Reading a minibinder interface on a DUF1697 protein

The surface covered by the binder was a patch of strands, flanking helices and a loop on a DUF1697 domain-containing protein from Thermoplasmata. The 79-residue minibinder lay across it with two helices. All structures and effects described here came from computation, and none was measured in an experiment.

The target sequence was: MMKKGVAFLHAVGMFGHNNMTQKQLTEVFNQTNKDFNILGFDGNDNIVFEKRDDVHYATVGKIIEKTLEKKLKIRVAVTTRSMHTLKRIVSRYG

The starting binder was: MTLSEFIDHLKRMVRTGGIAEEILDSVENFVSTQKNPKMKKRFKKVLKRLQKSAKNYSPMELVDEIEKEFKEIDKELNN

Folding the sequences together gives this model.
Amino acid sequence: MMKKGVAFLHAVGMFGHNNMTQKQLTEVFNQTNKDFNILGFDGNDNIVFEKRDDVHYATVGKIIEKTLEKKLKIRVAVTTRSMHTLKRIVSRYG
Amino acid sequence: MTLSEFIDHLKRMVRTGGIAEEILDSVENFVSTQKNPKMKKRFKKVLKRLQKSAKNYSPMELVDEIEKEFKEIDKELNN
């Protein structure tokens, strides 16, 4: 069963992902990873994904970090949250 | 994912503005992925205690307590 999450990209220093485009993100993650799939992007700071139940959200974050460094030479720190957690927090305002 | 790698992720969450609820949910998901039943049971007890007392901790204090308790359990069960 696939579970949804969001990866938050945080610049490391002055040159992190500030110049990265959604087109670059799409091209980098065009191929399916066996552990997770990209579902969409929110700007260049957030990546929506789904993962297998046995893969931790933090593992997805680490793979994204490594992939961006390898393919785009961009240093970013990535944190992840489950979609369930985000929806619960947001629901306090709705 | 190793325990040390997971703890590093939690610290990163705090440094980028993560709140206690997000930290504890991430820990709950980590515990749910543990294969060793004895380790999982011990981790779950720590998590339940911290969930009950979360208002007494800053996010970083929660991570420090998780790091301390989970590393001790890991040491005990793998020695």
């Amino acid at each position: 069963m696939m579970k949804k999450g969001v990866a938050f990209l945080h610049a490391v220093g002055m040159f992190g992902h500030n110049n990265m485009t959604q087109k670059q993100l799409t091209e980098v993650f065009n191929q399916t990873n066996k552990d997770f799939n990209i579902l969409g992007f929110d700007g260049n700071d957030n990546i929506v994904f789904e993962k297998r139940d046995d893969v931790h959200y933090a593992t997805v974050g680490k793979i994204i970090e490594k992939t961006l460094e390898k393919k785009l030479k961009i240093r970013v720190a990535v944190t992840t949250r489950s979609m369930h957690t985000l929806k619960r927090i947001v629901s306090r305002y709705g | 994912m190793t325990l040390s790698e997971f703890i590093d992720h939690l610290k990163r969450m705090v440094r980028t503005g993560g709140i206690a609820e997000e930290i504890l949910d991430s820990v709950e998901n980590f515990v749910s992925t543990q294969k060793n039943p004895k380790m999982k049971k011990r981790f779950k007890k720590v998590l339940k205690r911290l969930q009950k007392s979360a208002k007494n901790y800053s996010p970083m204090e929660l991570v420090d307590e998780i790091e301390k308790e989970f590393k001790e359990i890991d040491k005990e069960l793998n020695n």

The binder's first helix ran over the target's strand residues A77 to R81, with A58 and E65 alongside. Its second helix reached from the target's helical T85, R88, I89 and R92 to H56 in the loop. Each mutant carried one substitution in the binder and was compared with the running best, initially this starting design.

The E22D mutant was predicted to lose a great deal of affinity. E22, on the second helix, had formed a salt bridge with the target's R81 and lain against both R81 and I89. Aspartate keeps the charge but is one methylene shorter, so reach may have mattered, although the mutant could not be placed reliably enough to tell.

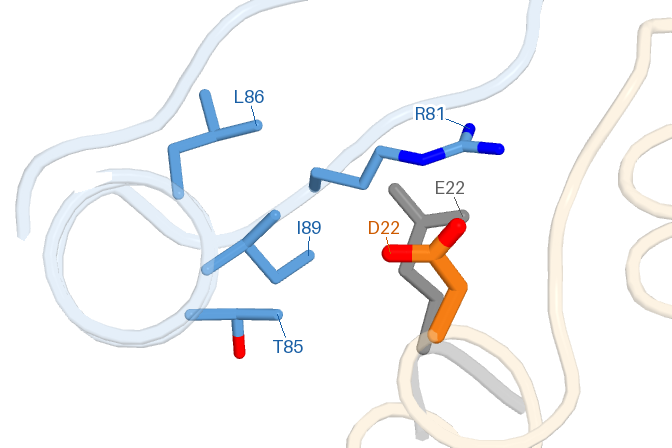
E22D beside the target's R81, T85, L86 and I89, with the old side chain in gray, the new one in orange and target residues in blue. Each close-up shows one of several predicted models, with close polar atoms joined by dashes; a bond that most other predictions lack is treated as absent in the text.

F30I was evaluated for its effect on binding, and the prediction was strongly unfavorable. F30, further along that helix, had rested against the target's H56 and hydrogen-bonded to it through the backbone. A branched isoleucine may be a poor stand-in for a flat ring beside histidine, but no dependable model of the complex emerged.

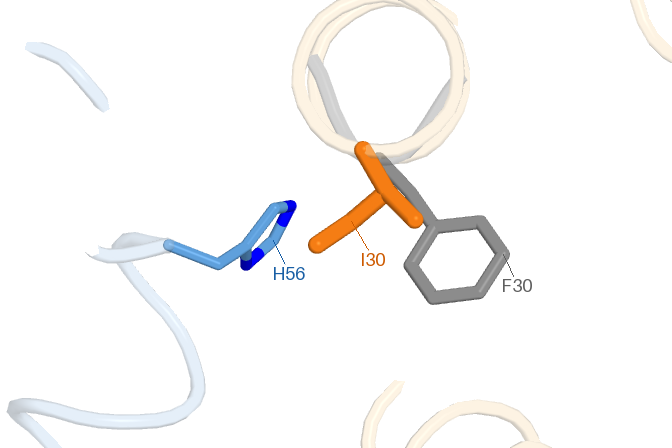
F30I, laid onto the earlier design's pose, with the target's H56.

With S26T swapped in, the binder was expected to bind much like the running best. The backbone of S26, on the second helix, had hydrogen-bonded to the target's H56. Threonine only grazed H56 and T80, and the binder's H9 lost its hydrogen bond to the T80 backbone. These losses apparently cost little, and serine stayed.

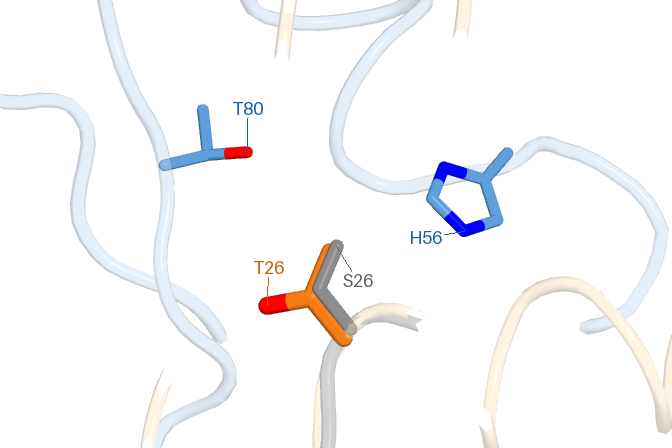
S26T with the target's H56 and T80.

The M1L mutant was predicted to lose affinity. M1, in the loop at the binder's N terminus, had leaned on the target's A58. Leucine is also hydrophobic, but branched and less flexible. Its placement was too uncertain to show what had gone wrong.

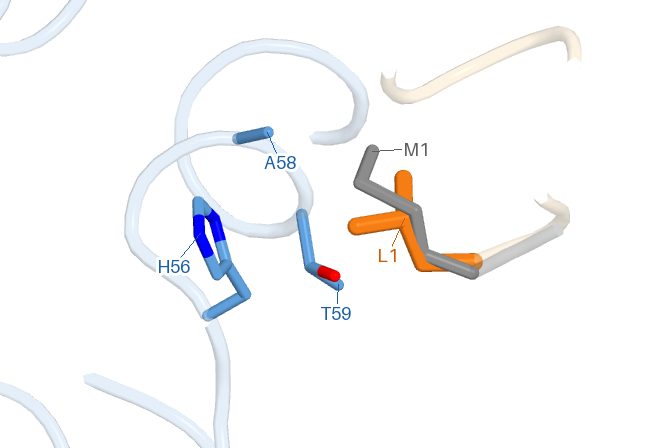
M1L near the target's H56, A58 and T59.

For E22L, the computed verdict was strongly unfavorable. Leucine might suit the target's I89, but it cannot replace glutamate's salt bridge with R81. That was a likely cost, though the modelling did not settle on a binding mode.

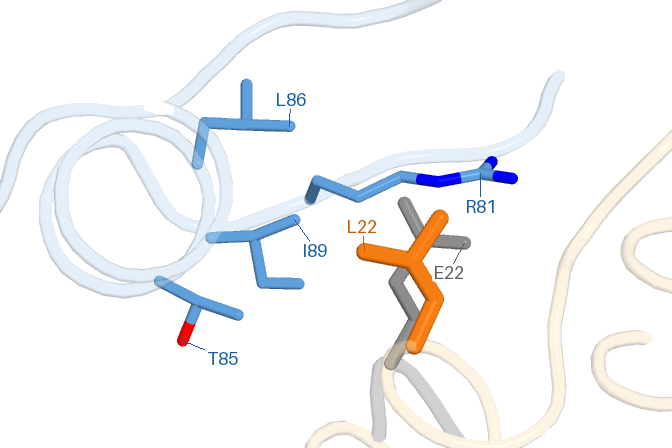
E22L among the target's R81, T85, L86 and I89.

Swapping in E22Y gave a predicted weaker binder, again with no trustworthy arrangement of the complex. The drop was smaller than with aspartate or leucine, for reasons the contacts could not reveal. Of these side chains, only glutamate offered the target's R81 both length and negative charge.

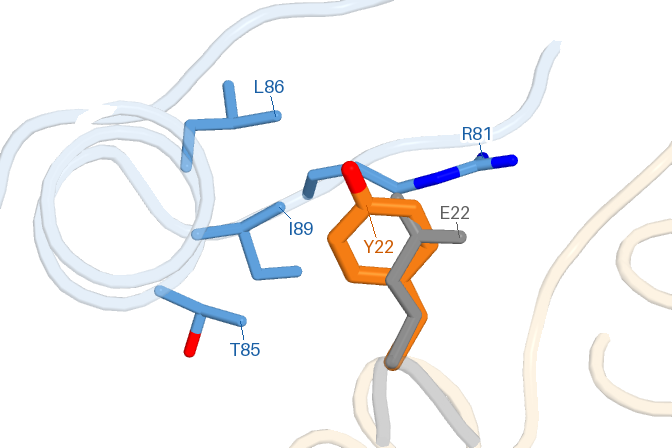
E22Y with the target's R81, T85, L86 and I89.

The F6E mutant was predicted to gain affinity, and it became the running best. On the first helix, F6 had simply pressed against the target's H56, whereas glutamate hydrogen-bonded to it. The binder's M1 and T33 also came against H56, and its D25 gained a hydrogen bond to the target's S82. In exchange, D25 lost its salt bridge to the target's R88, and F30 its backbone bond to H56. The histidine seemed to prefer a polar partner at position 6, although these other shifts may have contributed.

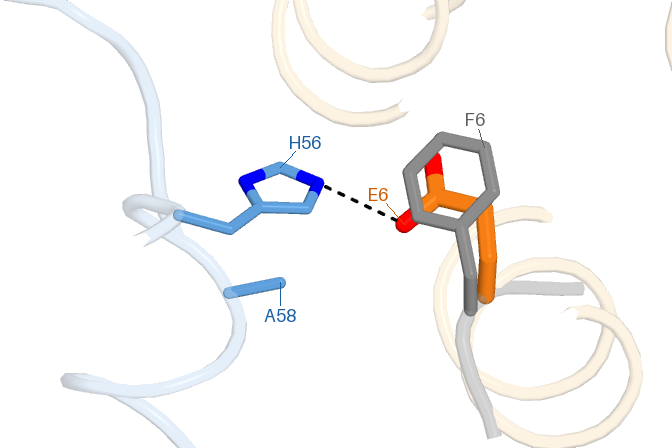
F6E beside the target's H56 and A58.

The computed effect of E21Y on binding was strongly unfavorable. E21, on the second helix, had made salt bridges with the target's R88 and R92 and touched I89. Tyrosine merely brushed T85, R88 and R92. Leaving the arginines without their acidic partner was the probable cause.

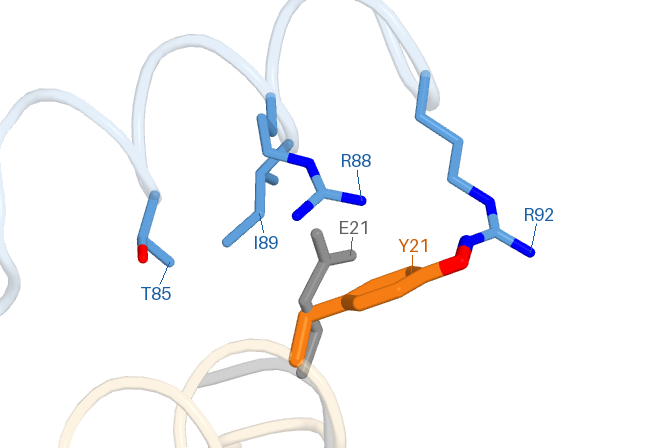
E21Y facing the target's T85, R88, I89 and R92.

With N29E added, the binder was modelled as a stronger one, and it took over as the running best. N29, on the second helix, had sat against the target's H56 and Y57. Glutamate kept that packing and added a salt bridge to the target's K51, a plausible source of the gain. Nearby, the binder's E6 settled against H56, its H9 hydrogen-bonded to T80 and its E21 lay against R88, while its D25 and T33 let go of S82 and H56, respectively.

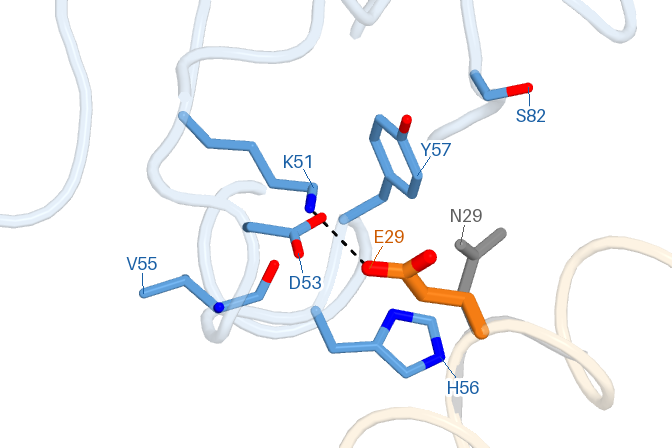
N29E with the target's K51, D53, V55, H56, Y57 and S82.

The D25E mutant was predicted to lose much of its affinity. In the running best, D25 on the second helix lay against the target's T85, hydrogen-bonded to it and once more bridged to R88. Glutamate held on to T85 and reached S82, but missed R88. The binder's H9 also lost a hydrogen bond to T80, and its E21 no longer lay against R88. The extra methylene seemed to put the right charge in the wrong place.

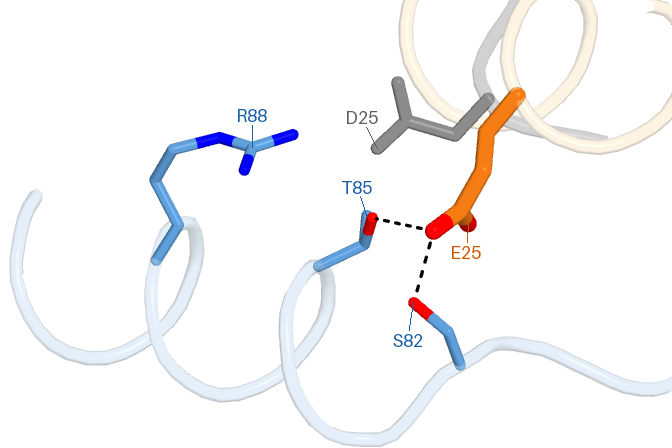
D25E near the target's S82, T85 and R88.

S26D was assessed next, and the prediction was strongly favorable. Aspartate kept serine's backbone hydrogen bond to the target's H56 and added one from its side chain. The binder's E6 lost its packing on H56, and its H9 a hydrogen bond to T80, evidently at an acceptable price. Since threonine had changed little here, the carboxylate was probably what helped. The running best now carried F6E+N29E+S26D.

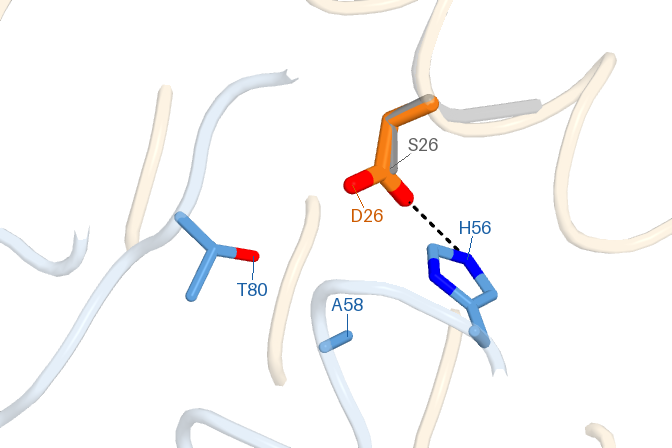
S26D with the target's H56, A58 and T80.

Swapping in E29R left a far weaker binder, by prediction. Arginine still lay against the target's H56 and Y57 and even found a salt bridge with D53. However, it put a positive charge beside K51, glutamate's former partner, and the binder's T33 came away from the target's D54. The order at this position, acid above neutral amide and far above base, suggested that K51 set the preference.

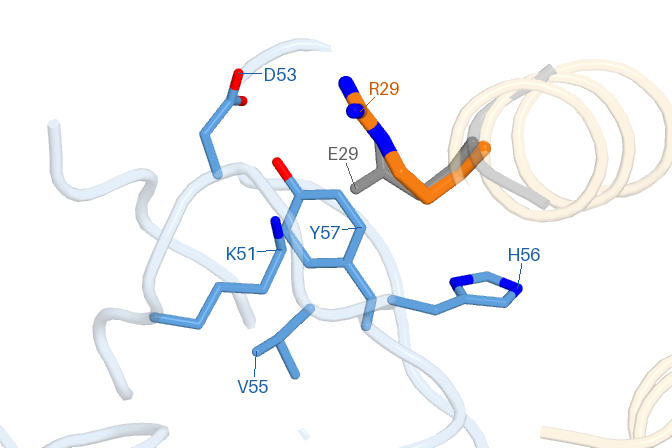
E29R among the target's K51, D53, V55, H56 and Y57.

The E22D mutant, remade on the current running best, was predicted to lose affinity heavily. This time the contacts could be read. Aspartate still touched the target's R81 and kept the salt bridge, but no longer reached I89, and the binder's H9 slipped off the target's T79. Charge alone was apparently not enough.

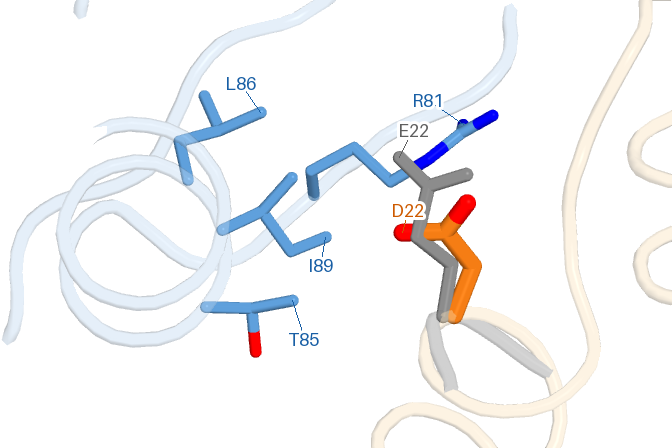
E22D with the target's R81, T85, L86 and I89.

M1L was also evaluated in this background, and the computed call was unfavorable. Methionine had covered the target's A58 and T59, while leucine covered H56 and A58. The binder's H9 gained packing and a hydrogen bond at T80, and its F30 regained the backbone bond to H56. Losing T59 may have mattered, but the contacts did not clearly explain the decline.

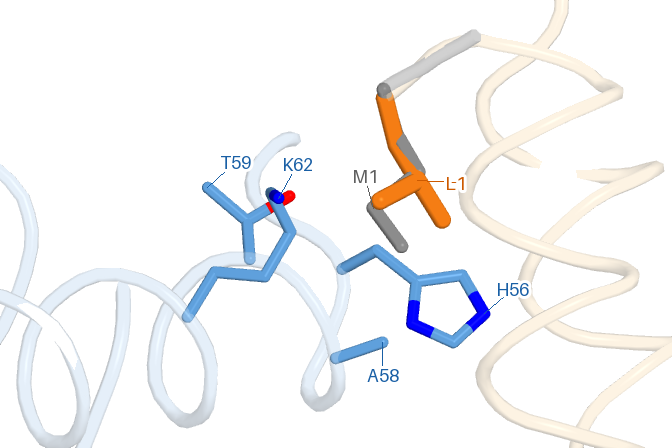
M1L beside the target's H56, A58, T59 and K62.

With E6L in place, the binder was expected to be much weaker. Leucine could not make glutamate's hydrogen bond and scarcely met the target's H56. Although the binder's D26 moved against H56, the first helix loosened: E5 lost its packing on the target's K62, and H9 lost both T79 and its bond to the T80 backbone. As with phenylalanine, a nonpolar residue here seemed to serve the histidine less well than an acid.

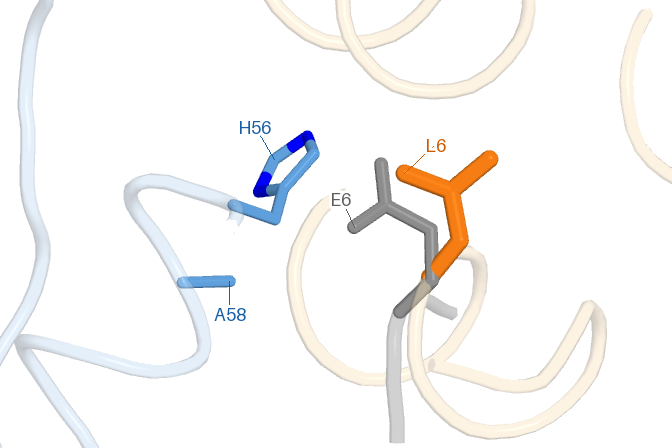
E6L with the target's H56 and A58.

The R12E mutant was predicted to keep roughly the affinity of the running best. R12, on the first helix, had bridged to the target's E65, hydrogen-bonded to the V78 backbone and lain across A77 and T79. Glutamate retained only the packing. The binder's H9 gained a hydrogen bond to T80, while its T33 left D54. Either R12's polar contacts were worth little or their loss was offset, a reminder that a salt bridge in a model need not be essential. Arginine was kept.

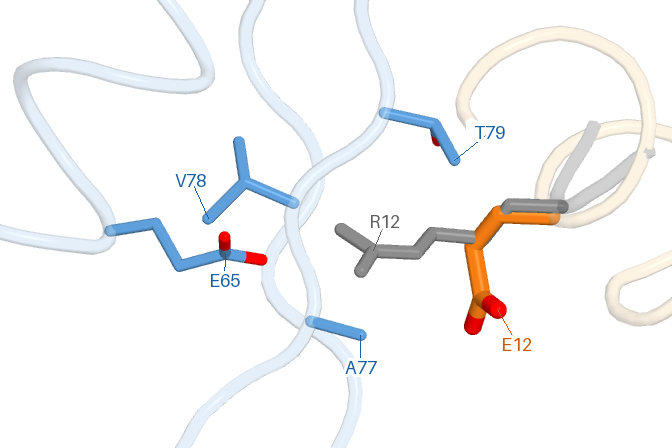
R12E with the target's E65, A77, V78 and T79.

For E21K, the predicted effect on binding was strongly unfavorable. Glutamate's salt bridges to the target's R88 and R92 vanished, and lysine set a like charge close to R88. Because neutral tyrosine had also fared badly, losing the acid probably explained much of the damage, even without repulsion.

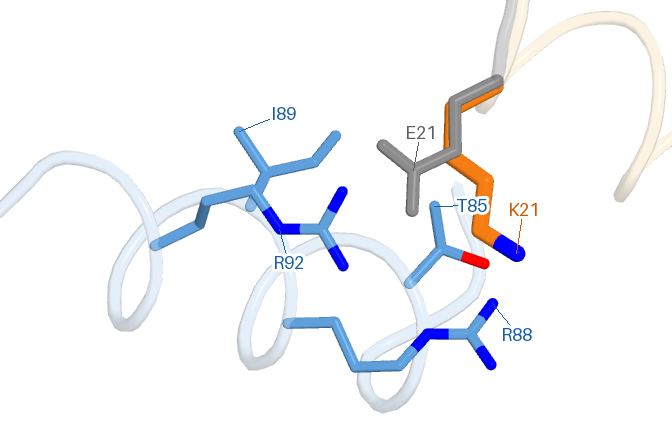
E21K facing the target's T85, R88, I89 and R92.

Swapping in E5H produced a far weaker binder in the calculations. E5, on the first helix, had lain along the target's K62 and formed a salt bridge with it. Histidine, shorter and mostly neutral, found no lasting partner, and the binder's T33 lost touch with the target's D54. This ion pair appeared to matter much more than that of R12.

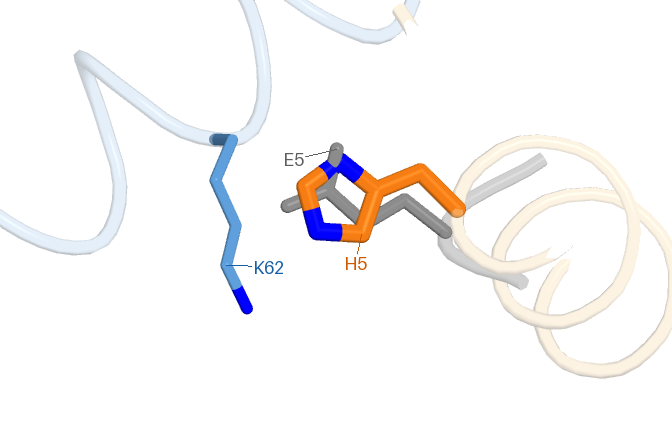
E5H near the target's K62.

The D25Y mutant was predicted to lose a great deal of affinity, and its position on the target was left unresolved. A bulky, uncharged ring could not reproduce aspartate's salt bridge to the target's R88 and may have crowded T85. Together with the glutamate result, this suggested a site suited to a short acid.

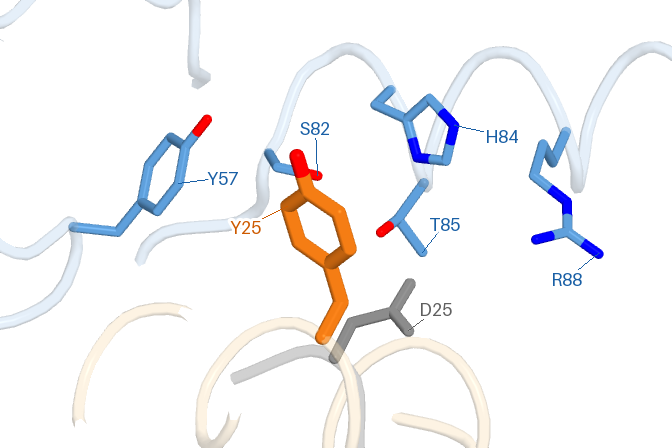
D25Y with the target's Y57, S82, H84, T85 and R88.

The best design overall was F6E+N29E+S26D. It was predicted to bind far better than the start, with a confidently modelled interface.

Its sequence was: MTLSEEIDHLKRMVRTGGIAEEILDDVEEFVSTQKNPKMKKRFKKVLKRLQKSAKNYSPMELVDEIEKEFKEIDKELNN

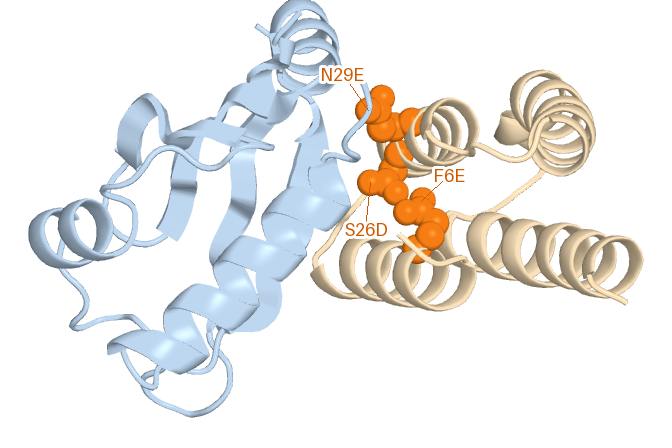
The whole final complex, with the target in pale blue, the binder in pale orange and the side chains that differ from the start as orange spheres.

Taken together, the predictions favored acids aimed at the target's basic residues: the binder's E5 at K62, E21 at R88 and R92, E22 at R81, D25 at R88 and E29 at K51. Length counted as well as charge, with glutamate preferred at binder position 22, where it also reached the target's I89, and aspartate at 25. Around the target's H56, the models favored hydrogen-bonding acids at binder positions 6 and 26 and the ring of F30, with M1 over the neighboring A58 and T59. The binder's H9, M13 and T16 covered the target's strands but were never varied, and position 12 tolerated a charge reversal. The choices to avoid, by these predictions, were positive charges at binder positions 21 and 29, uncharged replacements for the acids at 5, 6, 21, 22 and 25, branched substitutes at 1 and 30, and the seemingly mild exchange of one acid for the other at 22 or 25.